The target was a tautomerase family protein from Allobaculum stercoricanis.

Target sequence: MDSNWDKKMPHLKVQMYPGRTDAQKEQLAKSLEECMKEVLGSPSSSISIAIEEIPQENWHEEVIEKELKENSNTVVKMPGYPLDK

Starting antibody Fv, with VH and VL each numbered sequentially: VH: DVQLQESGPSLVKPSQTLSLTCSVTGDSVSKRTWSWIRKFPGNRLEYMGYVNIAGDTFYNPSLKSRISITRDTSKNQYYLDLNSVTTEDTATYYCANYILQYWGQGTLVTVSA VL: DIVLTQSPATLSVTPGNSVSLSCRASQSVLIYLHWYQQKSHESPRLLIKYASELLSGIPSRFSGSGSGTDFTLSINSVETEDFGMYFCQQDLEELETFGGGTKLEIK

Backbone model:
Amino acid sequence: MDSNWDKKMPHLKVQMYPGRTDAQKEQLAKSLEECMKEVLGSPSSSISIAIEEIPQENWHEEVIEKELKENSNTVVKMPGYPLDK
Amino acid sequence: DVQLQESGPSLVKPSQTLSLTCSVTGDSVSKRTWSWIRKFPGNRLEYMGYVNIAGDTFYNPSLKSRISITRDTSKNQYYLDLNSVTTEDTATYYCANYILQYWGQGTLVTVSA
Amino acid sequence: DIVLTQSPATLSVTPGNSVSLSCRASQSVLIYLHWYQQKSHESPRLLIKYASELLSGIPSRFSGSGSGTDFTLSINSVETEDFGMYFCQQDLEELETFGGGTKLEIK
Repeated sequence: MDSNWDKKMPHLKVQMYPGRTDAQKEQLAKSLEECMKEVLGSPSSSISIAIEEIPQENWHEEVIEKELKENSNTVVKMPGYPLDK
Repeated sequence: DVQLQESGPSLVKPSQTLSLTCSVTGDSVSKRTWSWIRKFPGNRLEYMGYVNIAGDTFYNPSLKSRISITRDTSKNQYYLDLNSVTTEDTATYYCANYILQYWGQGTLVTVSA
Repeated sequence: DIVLTQSPATLSVTPGNSVSLSCRASQSVLIYLHWYQQKSHESPRLLIKYASELLSGIPSRFSGSGSGTDFTLSINSVETEDFGMYFCQQDLEELETFGGGTKLEIK
């Protein structure tokens, strides 16, 4: 359990608008987990995935300001839309 | 399409090193985690280990002192070395991706005097 | 190690009949249990992943169910091309393990 555990504790948080079903979100999580396993070599027991729904009216504050601007040094891929609005 | 193919000797003498190559096409060895698996006579499958994107490895503890998995990203290949083999290492050896969806054809390696 | 016990070891069936194959895990593997078919002189073929998700291209007569420790592969109306070995495999833990297999043969 602990051989690669400390070095491979990936956690993925996905933020999206509301509207998808639990089944759709579960399928997305399965596909993302497979990708993380294939690329990182992390076992399923070390991977966690959360999906957070952010209403459209909160998107600018919760995602654009907090994640894309304040934490921009961690952003690997920027969206194609302008961050000002 | 991802394709994997094993190559190497079909006969190895006891105490020697079994060395196999997996050639990958349709994907990059450097961008994924890749596995070795073997099937013994009697249909028992054993996961042997993997090598990941960083070159880090995992080995089945039952093989840890004898097994080495390496890669050559310029040739798009990865390798299995199993040291100090005995007749109990006679098996069909497979390479595969980490989630075990794409498998090579398998290569039978017989360990015999 | 997580031990997977498959039963029966051999299952003889007349084509057209339905069968169920069992895989029991020594501890919970959640849904991280996958099913493979292996015919003579071929590599294993992934049929079902995550206990119940049928891979594209696999006939709909195959289905999987279960979670935790008890899993079942069902084949509705067995066809002659279905004969061969069937293995379950878990990848919850880093040391992945396989069941001992069930041989499906013609009665």

All structures and binding changes described here came from computational prediction, not from laboratory measurement.

## Variant 1: VH Asn97

The first mutation put valine in place of VH Asn97, a CDR-H3 residue that hydrogen-bonded to and rested against the target's helical Glu38. The variant was predicted to bind more weakly. Valine hardly reached Glu38, and VH Ile99 lost its backbone hydrogen bond to that glutamate, although VH Arg32 gained a salt bridge to it. Valine cannot donate a side-chain hydrogen bond, which probably left the carboxylate less well accommodated.

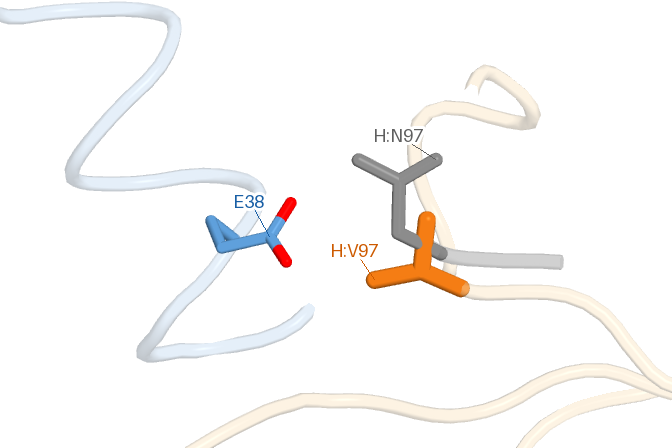
Valine in place of VH Asn97 beside target Glu38, with the old side chain gray, the new one orange and the target blue. Dashes in these pictures mark polar contacts in a single prediction; the text follows the consensus of the predictions, so the two can differ.

## Variant 2: VL Leu92

Serine went in place of VL Leu92 in CDR-L3. The leucine lay against target Ser44 and Ser45 and shared a backbone hydrogen bond with Ser45. This was predicted to diminish binding severely, and no reliable bound arrangement emerged. Serine has the same backbone groups, so the likely problem was losing the bulk that covered this patch or supported the loop.

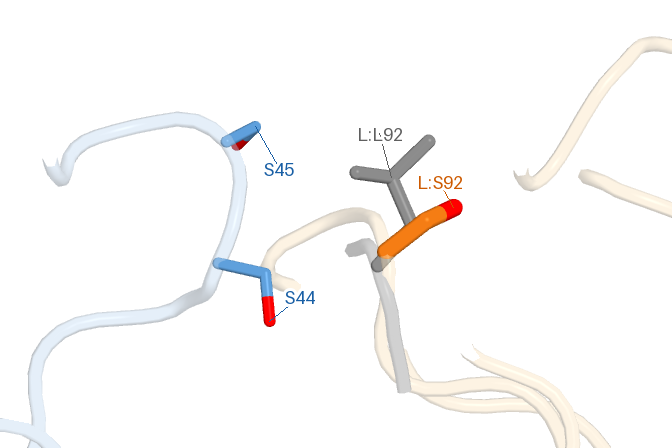
Serine in place of VL Leu92, with target Ser44 and Ser45.

## Variant 3: VH Tyr98 and VL Tyr50

This variant combined tryptophan in place of VH Tyr98 with leucine in place of VL Tyr50. The VH tyrosine had contacted target Lys37 and Gly41, while the VL tyrosine had lain against and hydrogen-bonded to Glu34. The pair was predicted to destabilize the complex greatly, leaving its geometry uncertain. Tryptophan may have crowded the site, and leucine lacks a hydroxyl for Glu34, but the two effects could not be separated.

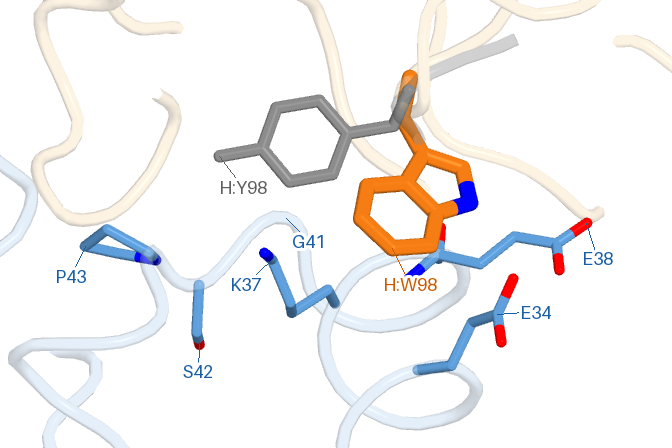
Tryptophan in place of VH Tyr98, with nearby target residues including Lys37, Glu38 and Gly41.

## Variant 4: VL Glu93

Next came asparagine in place of VL Glu93, which only grazed target Pro43 and Ser45. Predicted binding was essentially unchanged, and the starting design remained the current lead. Asparagine made a hydrogen bond to Ser45, but VL Leu92 lost contact with Ser44 and VL Glu94 lost its bond to target Asn4. The gain and losses may have cancelled.

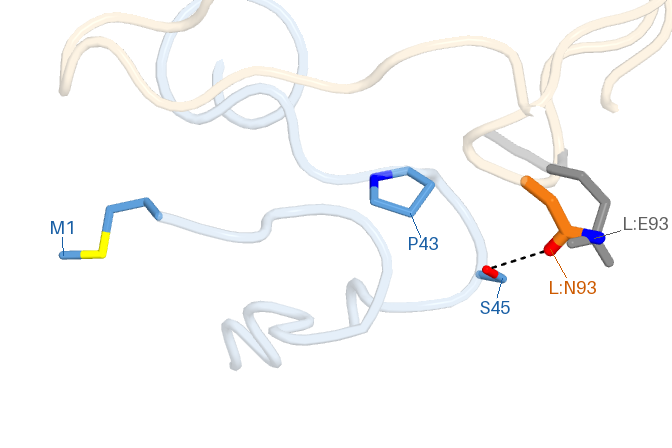
Asparagine in place of VL Glu93, with target Met1, Pro43 and Ser45.

## Variant 5: VH Ile99

Leucine was tried in place of VH Ile99. This CDR-H3 isoleucine sat against target Glu34 and Glu38, with a backbone hydrogen bond to the latter. The variant was predicted to bind more tightly and became the current lead. Leucine preserved those contacts and also reached Lys37. Charged side chains have nonpolar stems, and leucine, branching farther from the backbone, apparently fitted better among those on this helix face.

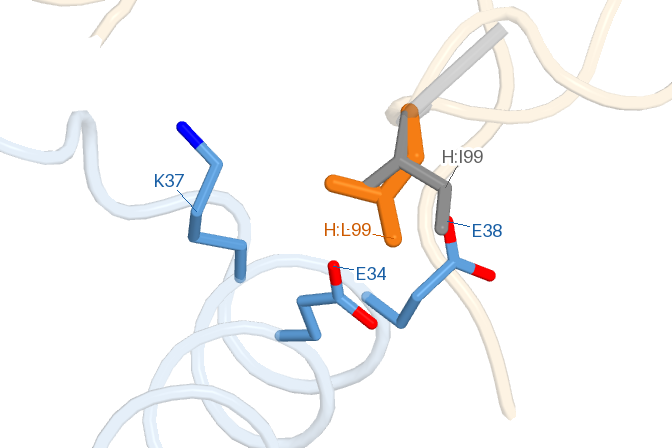
Leucine in place of VH Ile99, with target Glu34, Lys37 and Glu38.

## Variant 6: VH Leu99

At the same position, lysine went in place of VH Leu99, which nestled among target Glu34, Lys37 and Glu38. A large drop in binding was predicted, and the complex could not be modelled reliably. Nearby glutamates did not guarantee that a positive charge would help. Lysine may have been costly to bury, or repelled by Lys37.

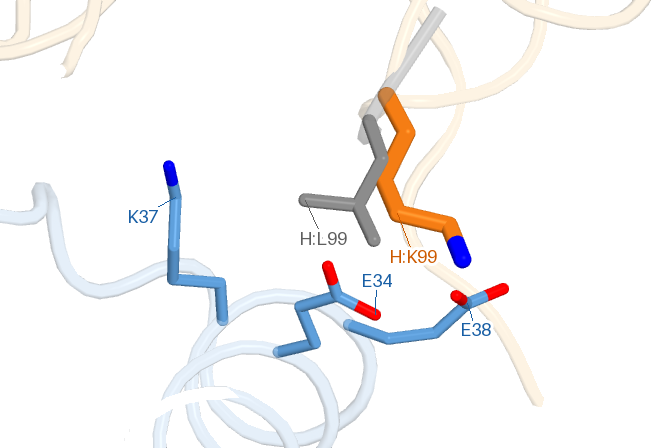
Lysine in place of VH Leu99, with target Glu34, Lys37 and Glu38.

## Variant 7: VH Leu99

Asparagine was then put in place of VH Leu99, at that same meeting point of target Glu34, Lys37 and Glu38. This was predicted to diminish binding. Asparagine kept the backbone bond to Glu38 and added a side-chain one, but no longer lay against Glu34 or Lys37. Broad nonpolar coverage seemed to be worth more here than an extra hydrogen bond.

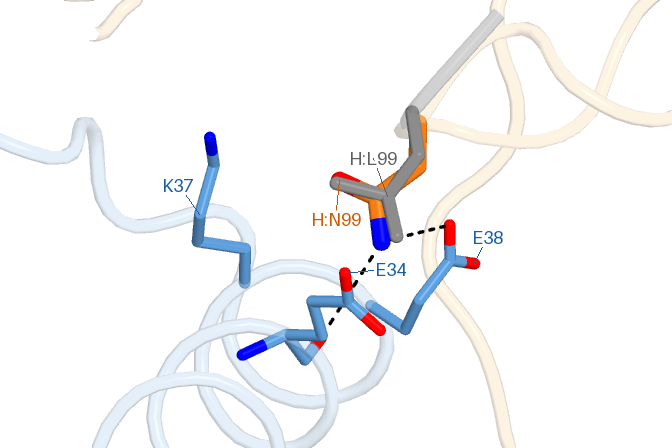
Asparagine in place of VH Leu99, with target Glu34, Lys37 and Glu38.

## Variant 8: VL Tyr50 and VL Leu92

Aspartate in place of VL Tyr50 was paired with tyrosine in place of VL Leu92. In the current lead, VL Tyr50 covered target Lys30 and Glu34 and hydrogen-bonded to Glu34, while VL Leu92 met Ser44 and Ser45 through packing and backbone bonds. The variant was predicted to bind more weakly.

Aspartate still touched Lys30 but brought a negative charge close to Glu34. The new tyrosine held Ser45 and lost Ser44, which instead bonded to the VL Asp91 backbone. Charge repulsion was a plausible cause, though neither mutation was tested alone.

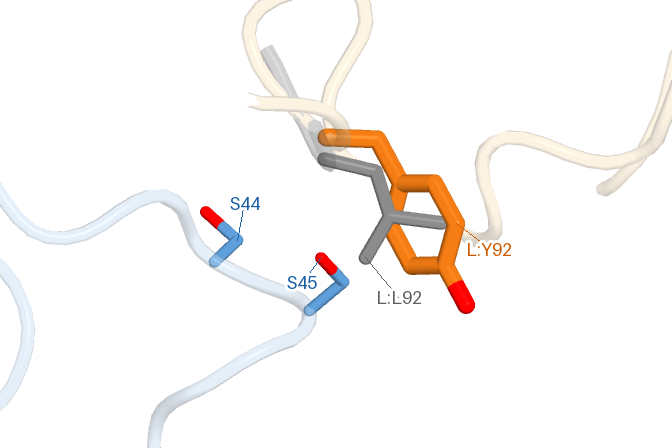
Tyrosine in place of VL Leu92, with target Ser44 and Ser45.

## Variant 9: VH Tyr98

Here arginine went in place of VH Tyr98, whose ring rested on target Lys37 and Gly41. The mutation was predicted to stabilize the complex and joined VH Leu99 in the current lead.

Arginine lay along Lys37 and Glu38 and hydrogen-bonded to the backbone of Gly41, in the loop following the helix. VH Thr33 gained a bond to the target's Val39 backbone, while VH Asn97 and VH Leu99 lost theirs to Glu38. Helix ends expose backbone carbonyls, so a long hydrogen-bond donor probably suited this spot. The arginine formed no salt bridge.

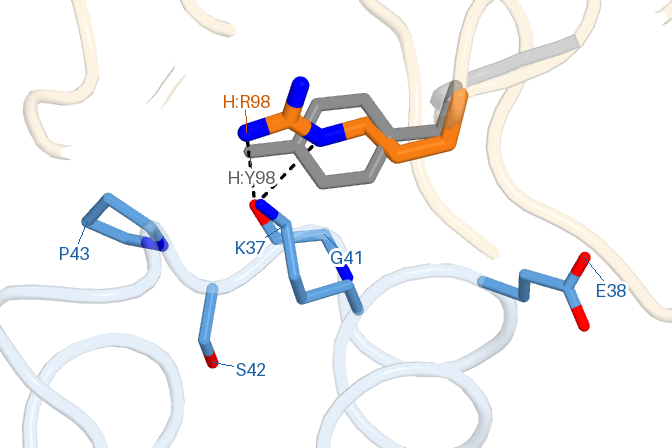
Arginine in place of VH Tyr98, with nearby target residues including Lys37, Glu38 and Gly41.

## Variant 10: VH Phe58

Tyrosine was introduced in place of VH Phe58, a CDR-H2 residue without consistent target contact. Predicted binding stayed about the same, and the current lead was kept. Tyrosine made no lasting contact either, so its hydroxyl apparently found no useful partner.

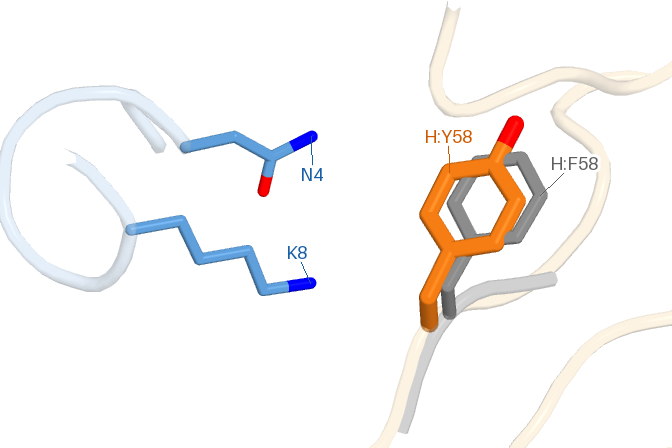
Tyrosine in place of VH Phe58, with target Asn4 and Lys8.

## Variant 11: VL Lys49

This mutation put tyrosine in place of VL Lys49, a framework residue that formed a salt bridge with target Glu34. It was predicted to destabilize the complex. Tyrosine scarcely touched Glu34, and VH Arg98 lost contact with Glu38. Removing the glutamate's positive partner was the likely cause, a reminder that framework residues can belong to the binding site.

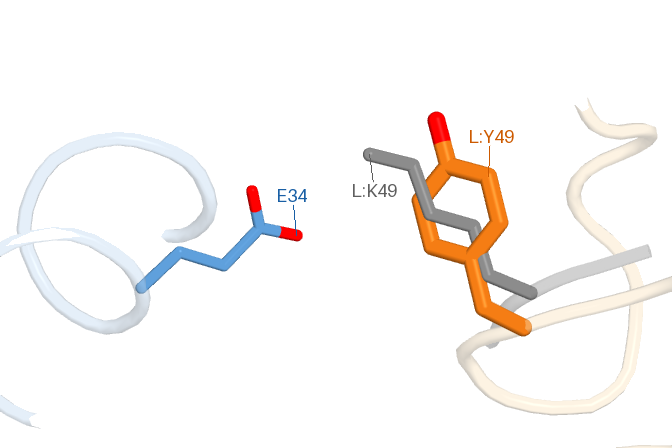
Tyrosine in place of VL Lys49, with target Glu34.

## Variant 12: VH Leu99 and VL Glu94

Tyrosine in place of VH Leu99 came with lysine in place of VL Glu94. The leucine contacted target Glu34, Lys37 and Glu38, and the glutamate lay against Pro43 and formed a salt bridge with Lys8. This variant was predicted to bind far more weakly.

Tyrosine kept the leucine's contacts and hydrogen-bonded to the backbone of Glu34 and Glu38. The new lysine stayed against Pro43 and paired with target Asp6. However, VH Arg98 lost Lys37 and Glu38, and VH Thr33 lost its bond to Val39. The larger ring may have displaced its neighbors, but the charge reversal could also have contributed.

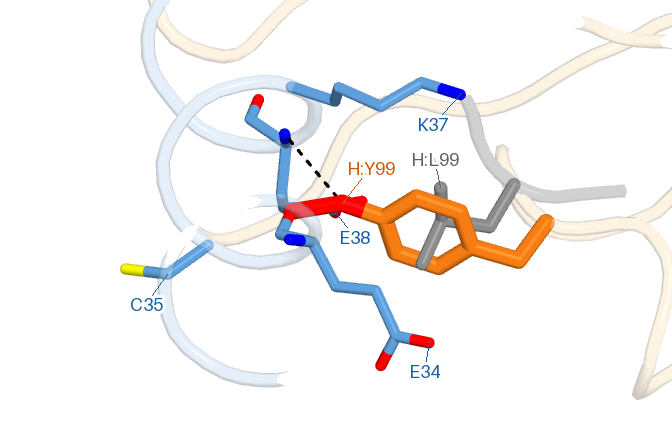
Tyrosine in place of VH Leu99, with target Glu34, Cys35, Lys37 and Glu38.

## Variant 13: VL Glu93

Histidine went in place of VL Glu93, which sat at the fringe of target Pro43 and Ser45. No appreciable change in binding was predicted, and the mutation was not kept. Histidine was equally peripheral. Together with the asparagine result, this suggested a tolerant position.

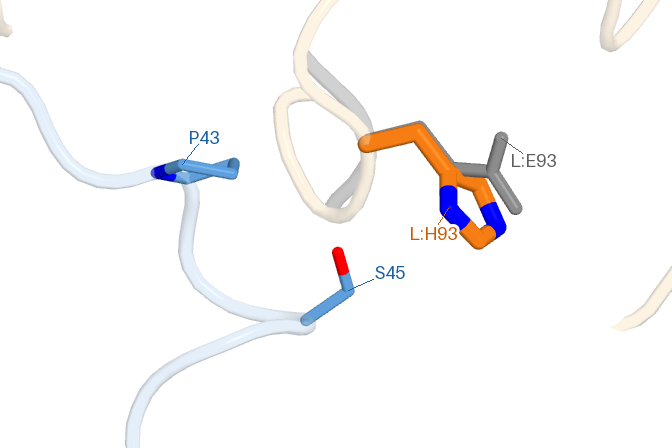
Histidine in place of VL Glu93, with target Pro43 and Ser45.

## Variant 14: VH Ile53 and VL Glu53

This variant had tyrosine in place of VH Ile53, which touched target Val39 from CDR-H2, and aspartate in place of VL Glu53, which formed a salt bridge with Lys30 from CDR-L2. The combination was predicted to boost binding, and both mutations entered the current lead.

Tyrosine spread across Val39 and Leu40 and made a backbone hydrogen bond with Val39. VH Asn52 also settled against Leu40, although VH Arg98 lost Lys37. Aspartate preserved the salt bridge. Fuller coverage of the hydrophobic helix end was an attractive explanation, but no variant isolated it.

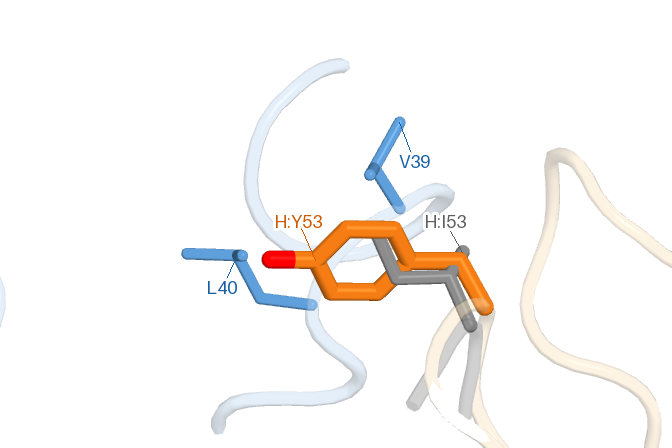
Tyrosine in place of VH Ile53, with target Val39 and Leu40.

## Variant 15: VH Thr57

Glutamine was tried in place of VH Thr57, whose backbone hydrogen-bonded to target Lys7. The variant was predicted to bind about as well as the current lead and was not carried forward. Glutamine only brushed Lys7, suggesting that the lost bond had contributed little.

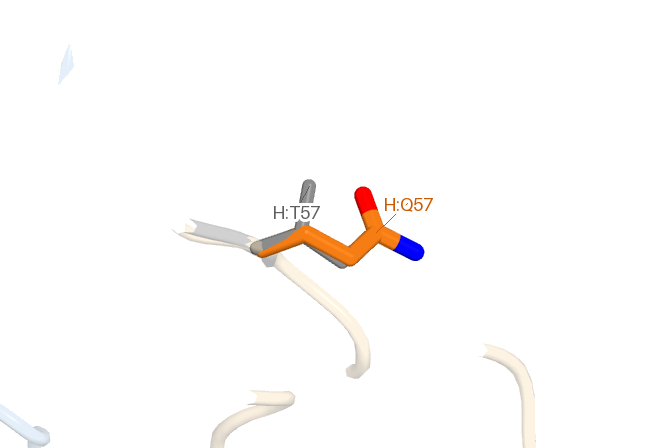
Glutamine in place of VH Thr57, with no target residue near enough to be drawn.

## Variant 16: VH Tyr53 and VL Asp91

Lysine in place of VH Tyr53 was combined with leucine in place of VL Asp91. The tyrosine covered target Val39 and Leu40, and the aspartate held Lys37 through a salt bridge and a backbone hydrogen bond. Together they were predicted to diminish binding.

The new lysine retained Val39 but lost Leu40, and the new leucine barely met Lys37 or Ser44. VH Arg98 regained Lys37, while VL Glu93 lost a bond to Ser45. Reduced hydrophobic coverage, the missing salt bridge or both could have explained the result.

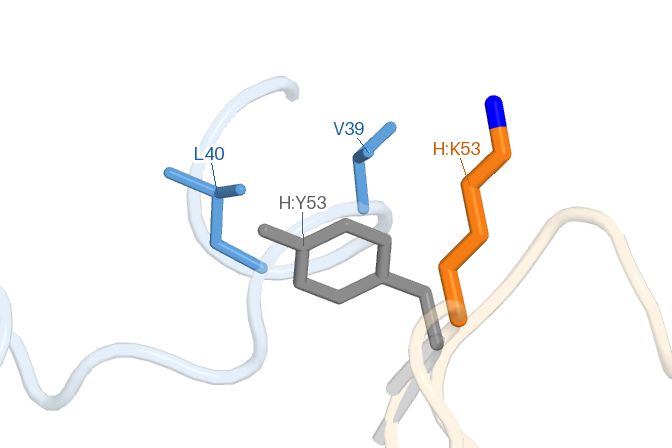
Lysine in place of VH Tyr53, with target Val39 and Leu40.

## Variant 17: VL Leu92

Phenylalanine went in place of VL Leu92, which lay against target Ser44 and Ser45 and bonded to both through the backbone. Predicted binding hardly moved, so leucine stayed. Phenylalanine preserved the backbone bonds but rested only on Ser45, and VL Glu93 lost its bond to that serine. Set beside the earlier serine mutation, this suggested that the position needed bulk without strictly requiring leucine.

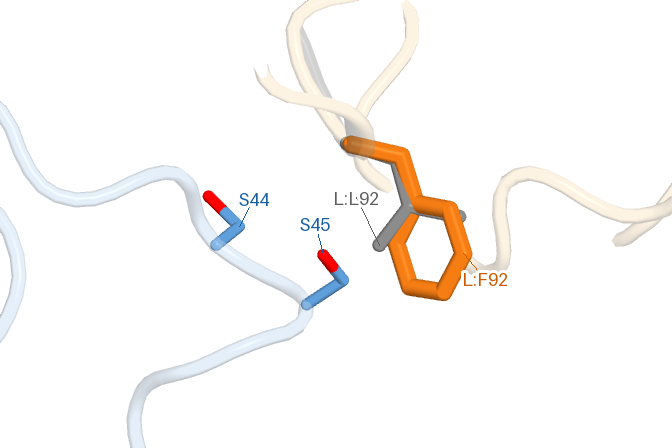
Phenylalanine in place of VL Leu92, with target Ser44 and Ser45.

## The resulting design

The best design overall was variant 14, carrying VH Tyr53, VH Arg98, VH Leu99 and VL Asp53. It was predicted to bind far more tightly than the starting antibody, with a confidently modelled interface.

Final sequence: VH: DVQLQESGPSLVKPSQTLSLTCSVTGDSVSKRTWSWIRKFPGNRLEYMGYVNYAGDTFYNPSLKSRISITRDTSKNQYYLDLNSVTTEDTATYYCANRLLQYWGQGTLVTVSA VL: DIVLTQSPATLSVTPGNSVSLSCRASQSVLIYLHWYQQKSHESPRLLIKYASDLLSGIPSRFSGSGSGTDFTLSINSVETEDFGMYFCQQDLEELETFGGGTKLEIK

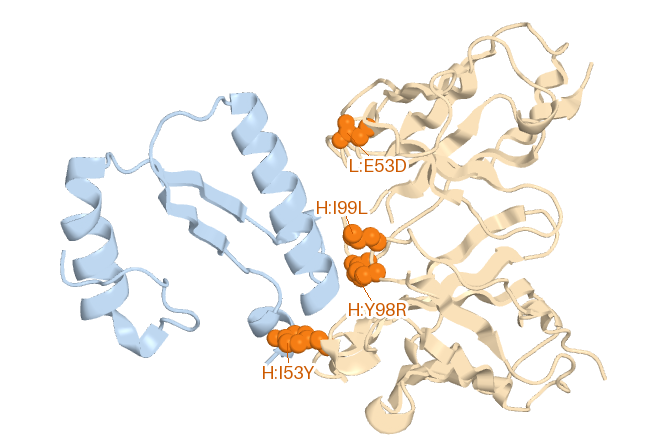
The final complex, with the target pale blue, the antibody pale orange and side chains that differ from the start as orange spheres.

## What this target wanted from a binder

The predictions favored a binder that followed the target helix from Lys30 to Leu40 and continued around Gly41 to Ser45. Against target Glu34, Lys37 and Glu38, they preferred a medium-sized nonpolar side chain at VH 99, with leucine ahead of isoleucine. Beside it, they favored arginine at VH 98, reaching the Gly41 backbone, and asparagine over valine at VH 97. VH Thr33, VH Tyr50 and VH Asn52 supplied further hydrogen bonds to the backbone around the helix end, where VH Tyr53 covered Val39 and Leu40.

On VL, the favored design matched the target's charges, with VL Lys49 facing Glu34, VL Asp53 facing Lys30 and VL Asp91 facing Lys37. VL Tyr32 and VL Tyr50 offered hydroxyls to target Glu33 and Glu34. VL 92 suited a bulky hydrophobic residue, leucine or phenylalanine, against Ser45. Support for VH Tyr53, VL Tyr50, VL Asp53 and VL Asp91 came only from paired mutations, so their individual roles were less certain.

The predictions argued against lysine or asparagine at VH 99, serine at VL 92, losing the positive charge at VL 49 and, more tentatively, placing an acid beside target Glu34. The mutations tried at VH 57, VH 58 and VL 93 made little difference. New hydrogen bonds were no guarantee of tighter predicted binding, especially when packing was lost nearby.